Q: A methionine sits on a helix in this site, near a strand that a binder can pair with. The target is an AB hydrolase-1 domain-containing protein from Actinomycetes, and the design is a 72-residue minibinder.

Target: MTDFESVWSDLQGVTFEQGYLTTAQGVRTRYLRAGEPDRPLLMLLHGSGGHAEAYVRNLAAHAEHFWTWAIDMLGHGYTDKPGHPLEIRHYVEHLMAVLCAIGAQRASISGESLGGWVAARAAV

Starting binder: MKLLKSIEEGDLKIELYELDEPQIGKQRFVLDVPELKRGQHIEIFLSPEQAKEVIENFEEVFQIFKEAFENL

Computed backbone of the complex, before any changes:
Amino acid sequence: MTDFESVWSDLQGVTFEQGYLTTAQGVRTRYLRAGEPDRPLLMLLHGSGGHAEAYVRNLAAHAEHFWTWAIDMLGHGYTDKPGHPLEIRHYVEHLMAVLCAIGAQRASISGESLGGWVAARAAV
Amino acid sequence: MKLLKSIEEGDLKIELYELDEPQIGKQRFVLDVPELKRGQHIEIFLSPEQAKEVIENFEEVFQIFKEAFENL
């Protein structure tokens, strides 16, 4: 049984979409999303070693008010894994490229990873 | 909302705010990143611990975003 089927049975009444997009730089990126496209965009970013599925309950919770996305971050889950070591700038570049591919001019970002990675990188 | 830190160079600005009311995920800090060349504007909601690290290292945080936008 896949994680999606298990989580779907727990989140009755919310329609989720899974898919892939490819950024202008050619990074094939896996996403989950919910909510209506005319709502403000909310992007949820998992922590180290995670997957977009970590946020399925949060996707459901925010879908009434936000067009809510969760992605597998660069090098994680089903998103492309580059053959070189990844630094914080690579994750930020990937996020910006995803937003461009969506066509989003405005986005709110939340979750454990991007803010923490930016802050930890700055501290080293 | 209270502005804590700001750096602007060219078409990119980053600003850290403390919100009067918590928003997404009950977070009270936001790193605001308007980029004028592409018209993109992102808001990153931060925990107090993350906000402290961003404050203490604000110039390096700016350089991370600057490099990211230069590579788009």

How do they meet?

A: All structures and binding effects here are predicted, not measured. The binder's fourth strand pairs with target Q105, A107 and I109, its helix lies against the helices bearing target M96 and R121, and a loop reaches target F66. Each trial mutates the parent, the best binder so far. Mutated residues are always the binder's, and their contact partners the target's.

Q: In the strand, H41 hydrogen-bonds to target R106 and F45 rests on S108, while terminal L72 touches M96 and A97. Does H41->Q + F45->L + L72->V favour binding or disfavour it?

A: Disfavours it, by prediction. Q41 keeps histidine's contacts, L45 shifts to target S110, and V72 loses A97. The smaller hydrophobic side chains may cover the surface less well.

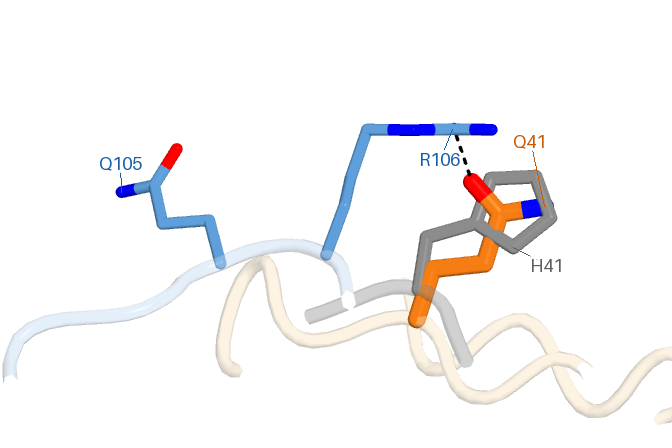
H41->Q beside target Q105 and R106, with the old side chain gray, the new one orange and target residues blue. Dashes in these pictures mark polar contacts in a single prediction; the text counts only contacts that most of the models share.

Q: In the helix, I64 contacts target I88, V92 and R121, and E67 grazes R89 and E93. L72 lies on M96 and A97. What's the binding outcome of I64->T + E67->D + L72->Y?

A: A predicted reduction. T64 trades target V92 and R121 for W117, D67 meets R89, and Y72 keeps both partners. Small, polar threonine probably suits this hydrophobic patch poorly.

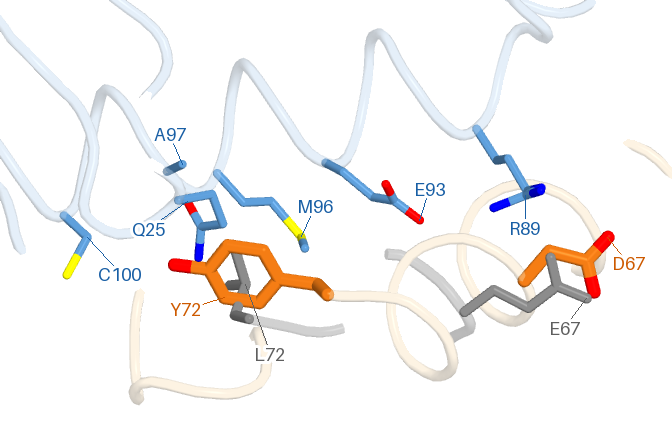
L72->Y and E67->D with target R89, E93, M96 and A97.

Q: Loop residue I24 touches target L42 and F66, E43 hydrogen-bonds to S108, E60 forms a salt bridge with R121, and F69 meets M96. Does the I24->V + E43->K + E60->R + F69->P variant still hold onto the target as well as before?

A: No, it is predicted to hold on far less well, and cannot be placed reliably. Charge reversals near target arginines and a helix-breaking proline are plausible causes.

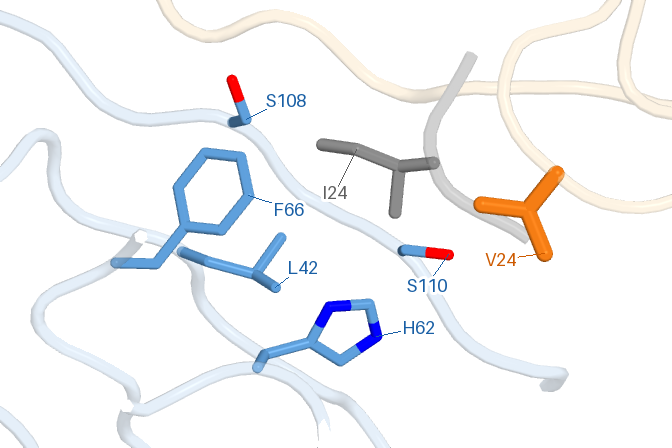
I24->V laid onto the parent's pose, near target L42, H62 and F66.

Q: Besides I24 on target L42 and F66 and E43 on S108, the helix puts Q50 against G115 and G116, and V61 against V118. Good or bad for binding: I24->P + E43->D + Q50->K + V61->I?

A: Bad, as modelled. D43 gains a salt bridge to target R106, but P24 only brushes the surface, K50 loses G116 and I61 loses V118. The lost packing seems to outweigh the new charge pair.

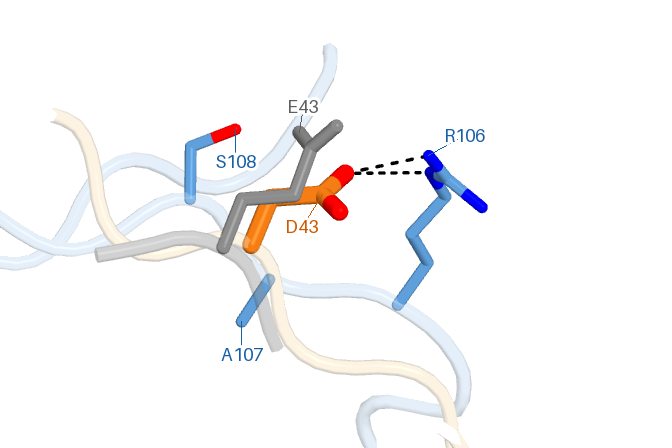
E43->D beside target R106, A107 and S108.

Q: I24 still meets target L42 and F66, H41 meets R106, and in the helix E53 touches A119 while E49 has no steady partner. True or false: I24->F + H41->E + E49->K + E53->A would cost the binder some of its binding.

A: False; it gains predicted binding and becomes the parent. F24 spans target L42, H62, F66 and S110, E41 forms a salt bridge with R106, A53 adds V118, and K49 stays free. The broad ring and complementary charge probably help, though neither is isolated.

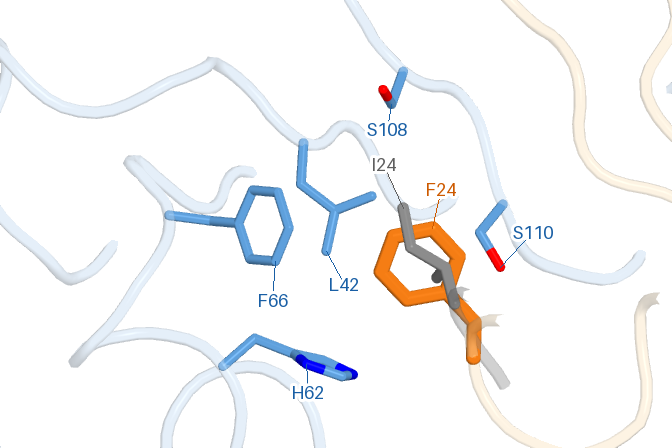
I24->F among target L42, H62, F66 and S110.

Q: In this parent, loop residue Q27 hydrogen-bonds to target S110, E43 pairs with R106, L46 skims G115, and A68 sits against V92 and E93. Does Q27->L + E43->L + L46->P + A68->V favour binding or disfavour it?

A: Strongly disfavours it in the prediction, leaving no trustworthy arrangement. Leucine side chains cannot make those polar bonds, and proline may distort the strand.

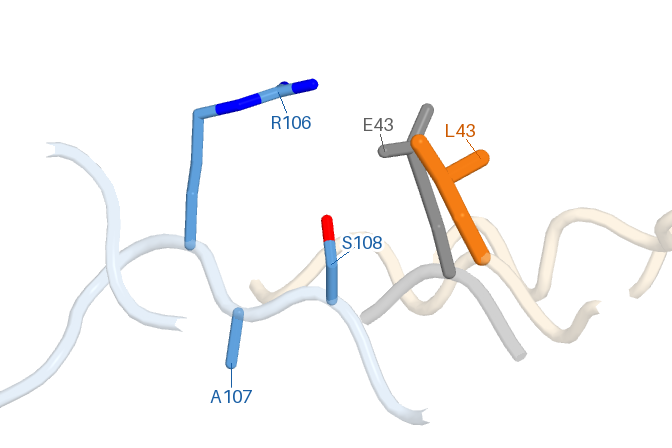
E43->L laid onto the parent's pose, beside target R106, A107 and S108.

Q: Along the helix, Q50 touches target G115, V54 grazes V118, and F69 rests on M96. What's the binding outcome of Q50->R + V54->T + F69->Y?

A: No meaningful shift is predicted, so the parent stays. Y69 keeps target M96, R50 only brushes S113, and T54 has no steady partner. Binder A53 also loses its packing, suggesting that this end of the helix tolerates change.

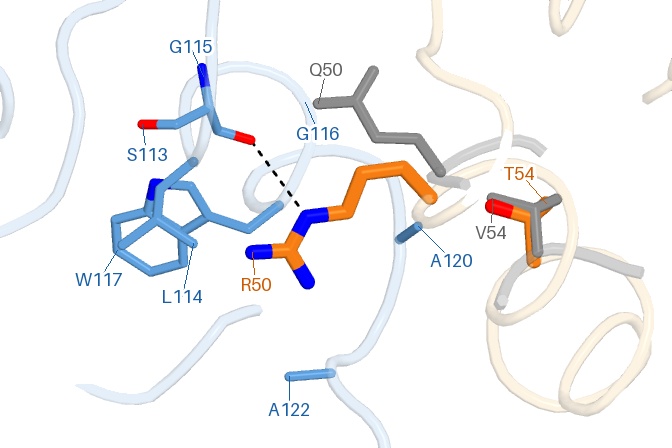
Q50->R and V54->T near target S113, L114 and G115.

Q: F24 covers the patch around target F66, E60 pairs with R121, V61 touches V118, and A68 faces V92 and E93. Does the F24->N + E60->L + V61->F + A68->F variant hold on as well as before?

A: No, its computed hold is much weaker, with no dependable placement. Removing a ring and a charge may cost contacts, while the new phenylalanines may crowd the helix interface.

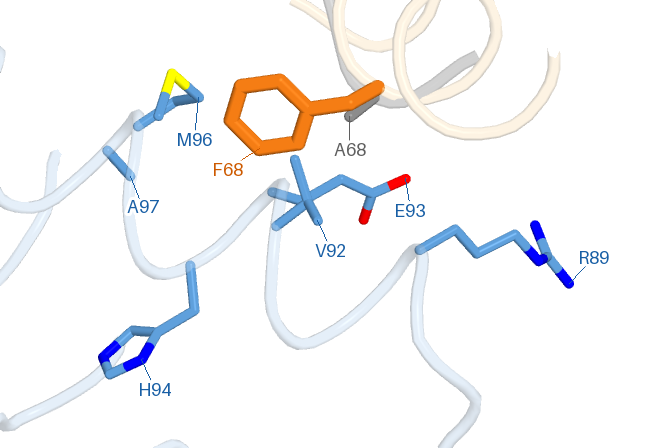
A68->F laid onto the parent's pose, near target V92, E93 and M96.

Q: F24 touches target L42, H62, F66 and S110, while E43 and E60 pair with R106 and R121 respectively. Good or bad for binding: F24->Y + E43->D + E60->M?

A: Bad, the prediction says. D43 keeps its salt bridge, but Y24 loses target F66 and uncharged M60 leaves R121. Either loss could explain the decline.

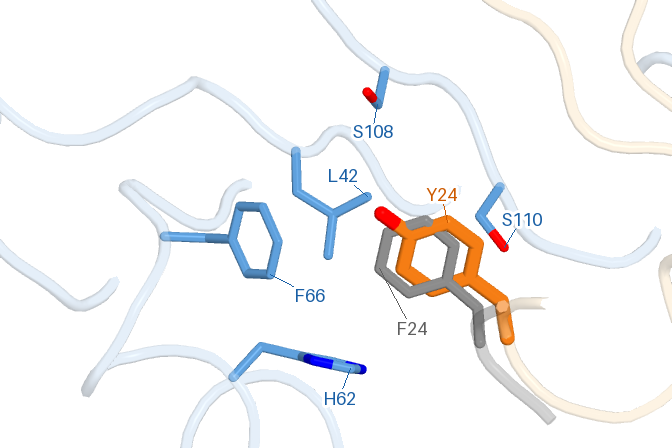
F24->Y among target L42, H62, F66 and S110.

Q: In the strand, Q40 touches target Q105, I44 meets I109 and L114, and F45 rests on S108 while bonding to the I109 backbone. True or false: Q40->P + I44->L + F45->P would cost some binding.

A: True, much of the predicted binding is lost. P40 adds target L99 and L44 trades L114 for G115, but P45 hardly reaches I109. Proline lacks a backbone amide hydrogen, which likely undermines the strand pairing.

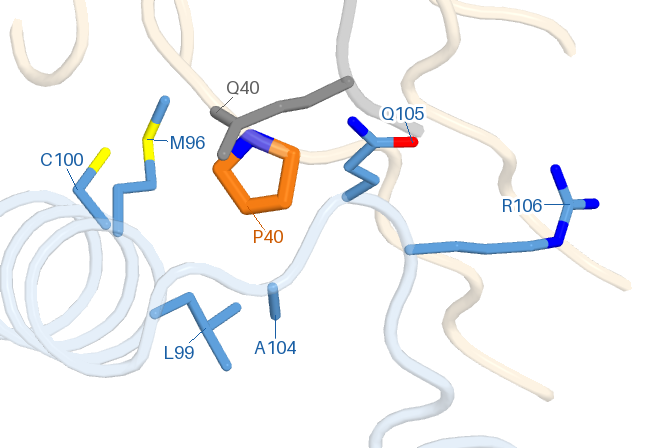
Q40->P near target L99, C100 and Q105.

Q: Binder I42 contacts target M96, L46 skims G115, and E60 pairs with R121. Does I42->L + L46->H + E60->R favour binding or disfavour it?

A: Disfavours it heavily, as computed, and the complex is too uncertain for contacts to explain why. Repulsion between binder R60 and target R121 is one possibility, and a poorly accommodated H46 another.

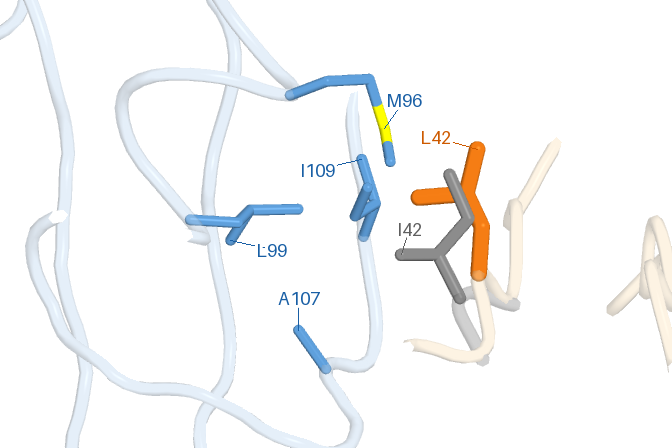
I42->L with target M96, L99 and I109.

Q: F24 covers its patch around target H62 and F66, Q27 bonds to S110, and E41 pairs with R106. What's the binding outcome of F24->M + Q27->T + E41->W?

A: A modelled reduction. M24 retains only target L42 and F66, T27 loses the hydrogen bond, and W41 lies against R106 without a salt bridge. Ring shape, reach and charge may each matter.

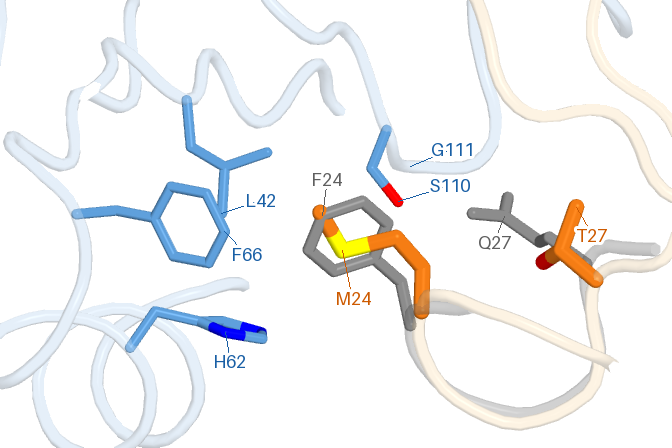
F24->M and Q27->T near target L42, H62, F66 and S110.

Q: Q40 touches target Q105, I42 touches M96, and helix residue K52 has no steady partner. Does the Q40->M + I42->L + K52->Q variant still hold on as well as before?

A: Yes, and even better by prediction, so it becomes the parent. M40 reaches target M96 and C100, binder L42 meets M96 and L99, and Q52 stays free. Binder L72 also picks up C100. Fuller hydrophobic coverage of this target helix is the likely benefit.

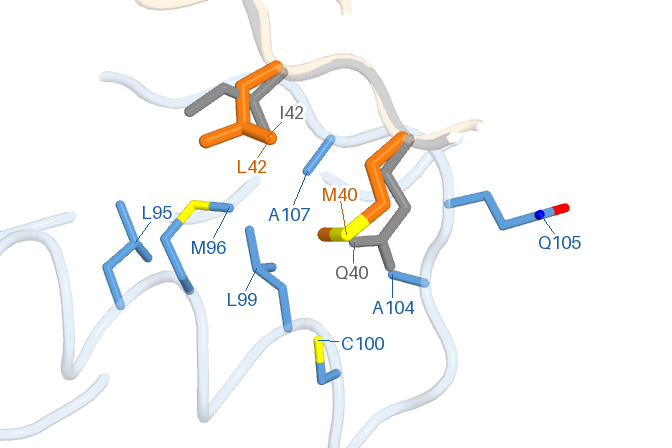
Q40->M and I42->L beside target M96, L99 and C100.

Q: Now G39 grazes target Q105, M40 covers M96 and C100, and I44 meets I109 and L114. Good or bad for binding: G39->H + M40->I + I44->S?

A: Very bad, in the model. H39 remains peripheral, I40 and binder L42 lose target M96, and S44 makes only glancing contacts. Serine is probably too small and polar to replace isoleucine here.

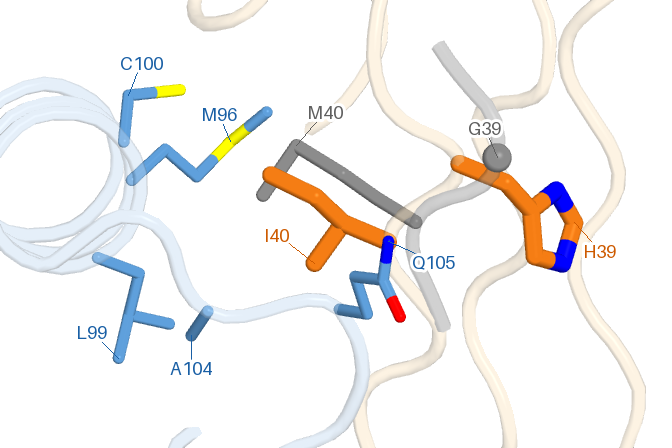
M40->I and G39->H near target M96, C100 and Q105.

Q: G39 and E67 just brush target Q105 and R89 respectively, I44 contacts I109 and L114, and F45 engages S108 and I109. True or false: G39->A + I44->L + F45->A + E67->K would cost some binding.

A: True, the predicted loss is large, and the binder shifts position. L44 loses target L114, A45 loses its packing and backbone bond, and A39 and K67 make little contact. The strand seems to need well-fitting bulk at this end.

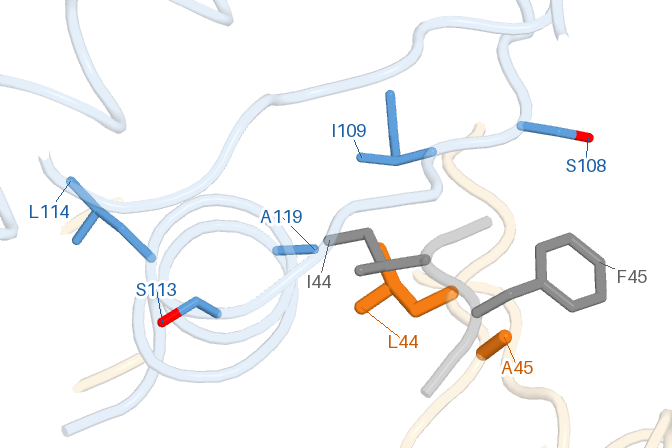
I44->L and F45->A with target S108, I109 and L114.

Q: Q27 hydrogen-bonds to target S110 and G111, E41 pairs with R106, and Q50 lies on G115 and G116. Does Q27->D + E41->V + Q50->R favour binding or disfavour it?

A: Disfavours it, as predicted. R50 adds target A119 and a bond to the E112 backbone, but D27 loses G111 and V41 gives up its salt bridge. Those losses, with some packing lost elsewhere, apparently outweigh the gains.

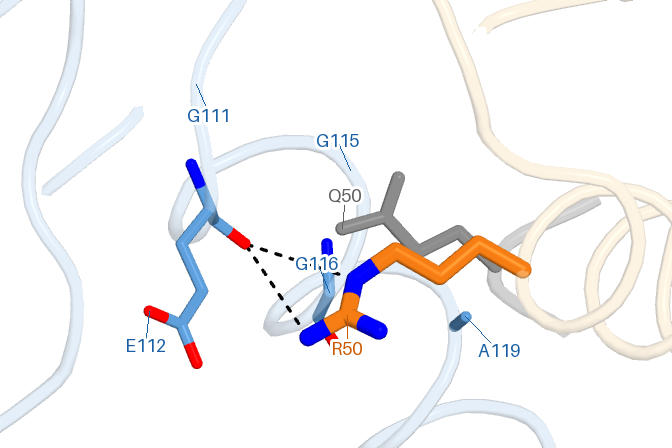
Q50->R near target E112, G115, G116 and A119.

Q: E41 and E60 pair with target R106 and R121, F45 rests on S108, and N71 hydrogen-bonds to E93. What's the binding outcome of E41->D + F45->K + E60->G + N71->P?

A: A large computed reduction. D41 preserves its salt bridge, but K45 keeps only the backbone bond, and G60 and P71 lose their partners. Glycine and proline may also destabilise the binder's helix.

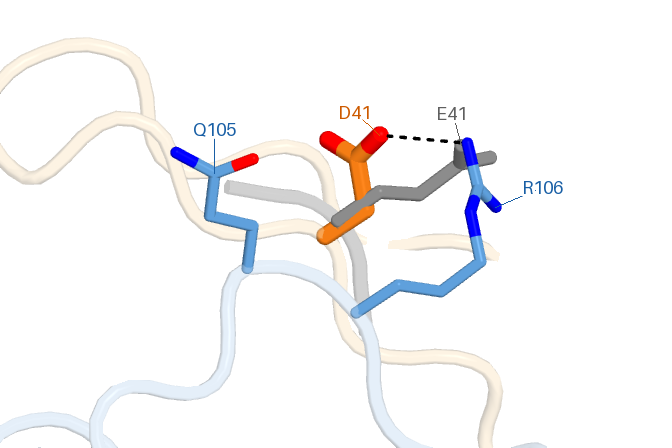
E41->D beside target Q105 and R106.

Q: F24 covers the target F66 patch, E43 bonds to S108, E60 pairs with R121, and L72 touches M96 and C100. Does the F24->S + E43->K + E60->D + L72->W variant hold on as well as before?

A: No, it is expected to hold on far less well. W72 keeps its partners, but S24 disengages, K43 retains only backbone bonds, and D60 scarcely reaches target R121. Binder M40 and L42 lose packing too, so several losses probably add up.

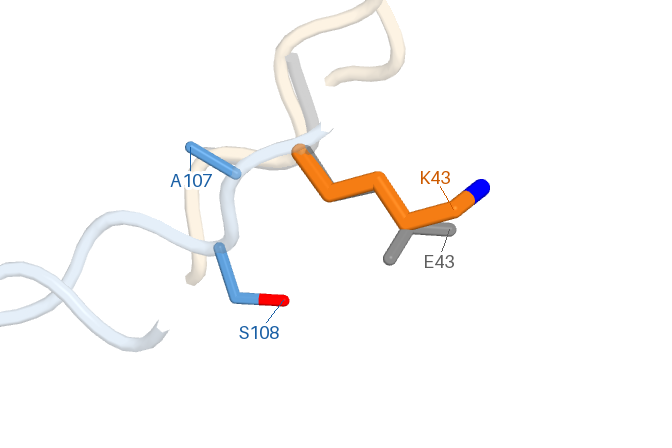
E43->K beside target A107 and S108.

Q: Which design comes out best overall?

A: The one carrying I24->F + H41->E + E49->K + E53->A and Q40->M + I42->L + K52->Q. It is predicted to bind far better than the start, with a confidently modelled interface.

Final binder: MKLLKSIEEGDLKIELYELDEPQFGKQRFVLDVPELKRGMELEIFLSPKQAQAVIENFEEVFQIFKEAFENL

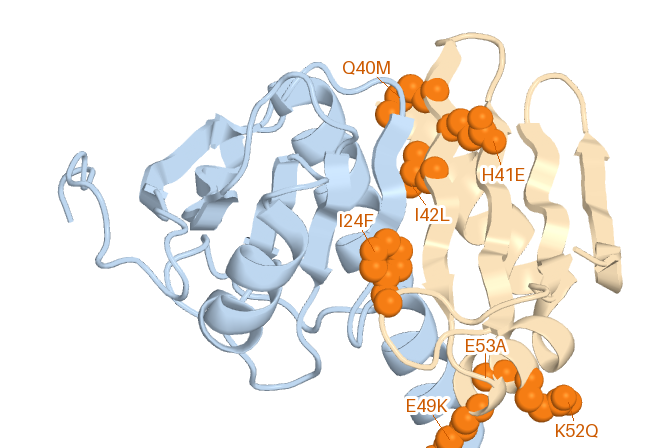
The whole final complex, with the target pale blue, the binder pale orange and side chains that differ from the start as orange spheres.

Q: What does this target want from a binder?

A: No mutation appears alone, so individual preferences are inferences. The predictions favour an intact strand, with binder positions 41, 43 and 45 bonding to the backbone of target Q105, A107 and I109. Glutamates at 41 and 43 suit target R106 and S108, and phenylalanine at 45 adds packing. Between them, hydrophobic M40, L42 and I44 cover target M96, L99, C100, I109 and L114.

In the binder's loop, they favour phenylalanine at 24 against target L42, H62 and F66, and glutamine at 27 to reach S110 and G111. Along and beyond the helix, they favour glutamate at 60 for target R121, with hydrophobic I64, F65, F69 and L72 over the helix bearing V92 and M96.

The predictions disfavour variants that put proline in the pairing strand or helix, positive charge at 43 or 60, or small or polar side chains at 24, 44, 45 or 64.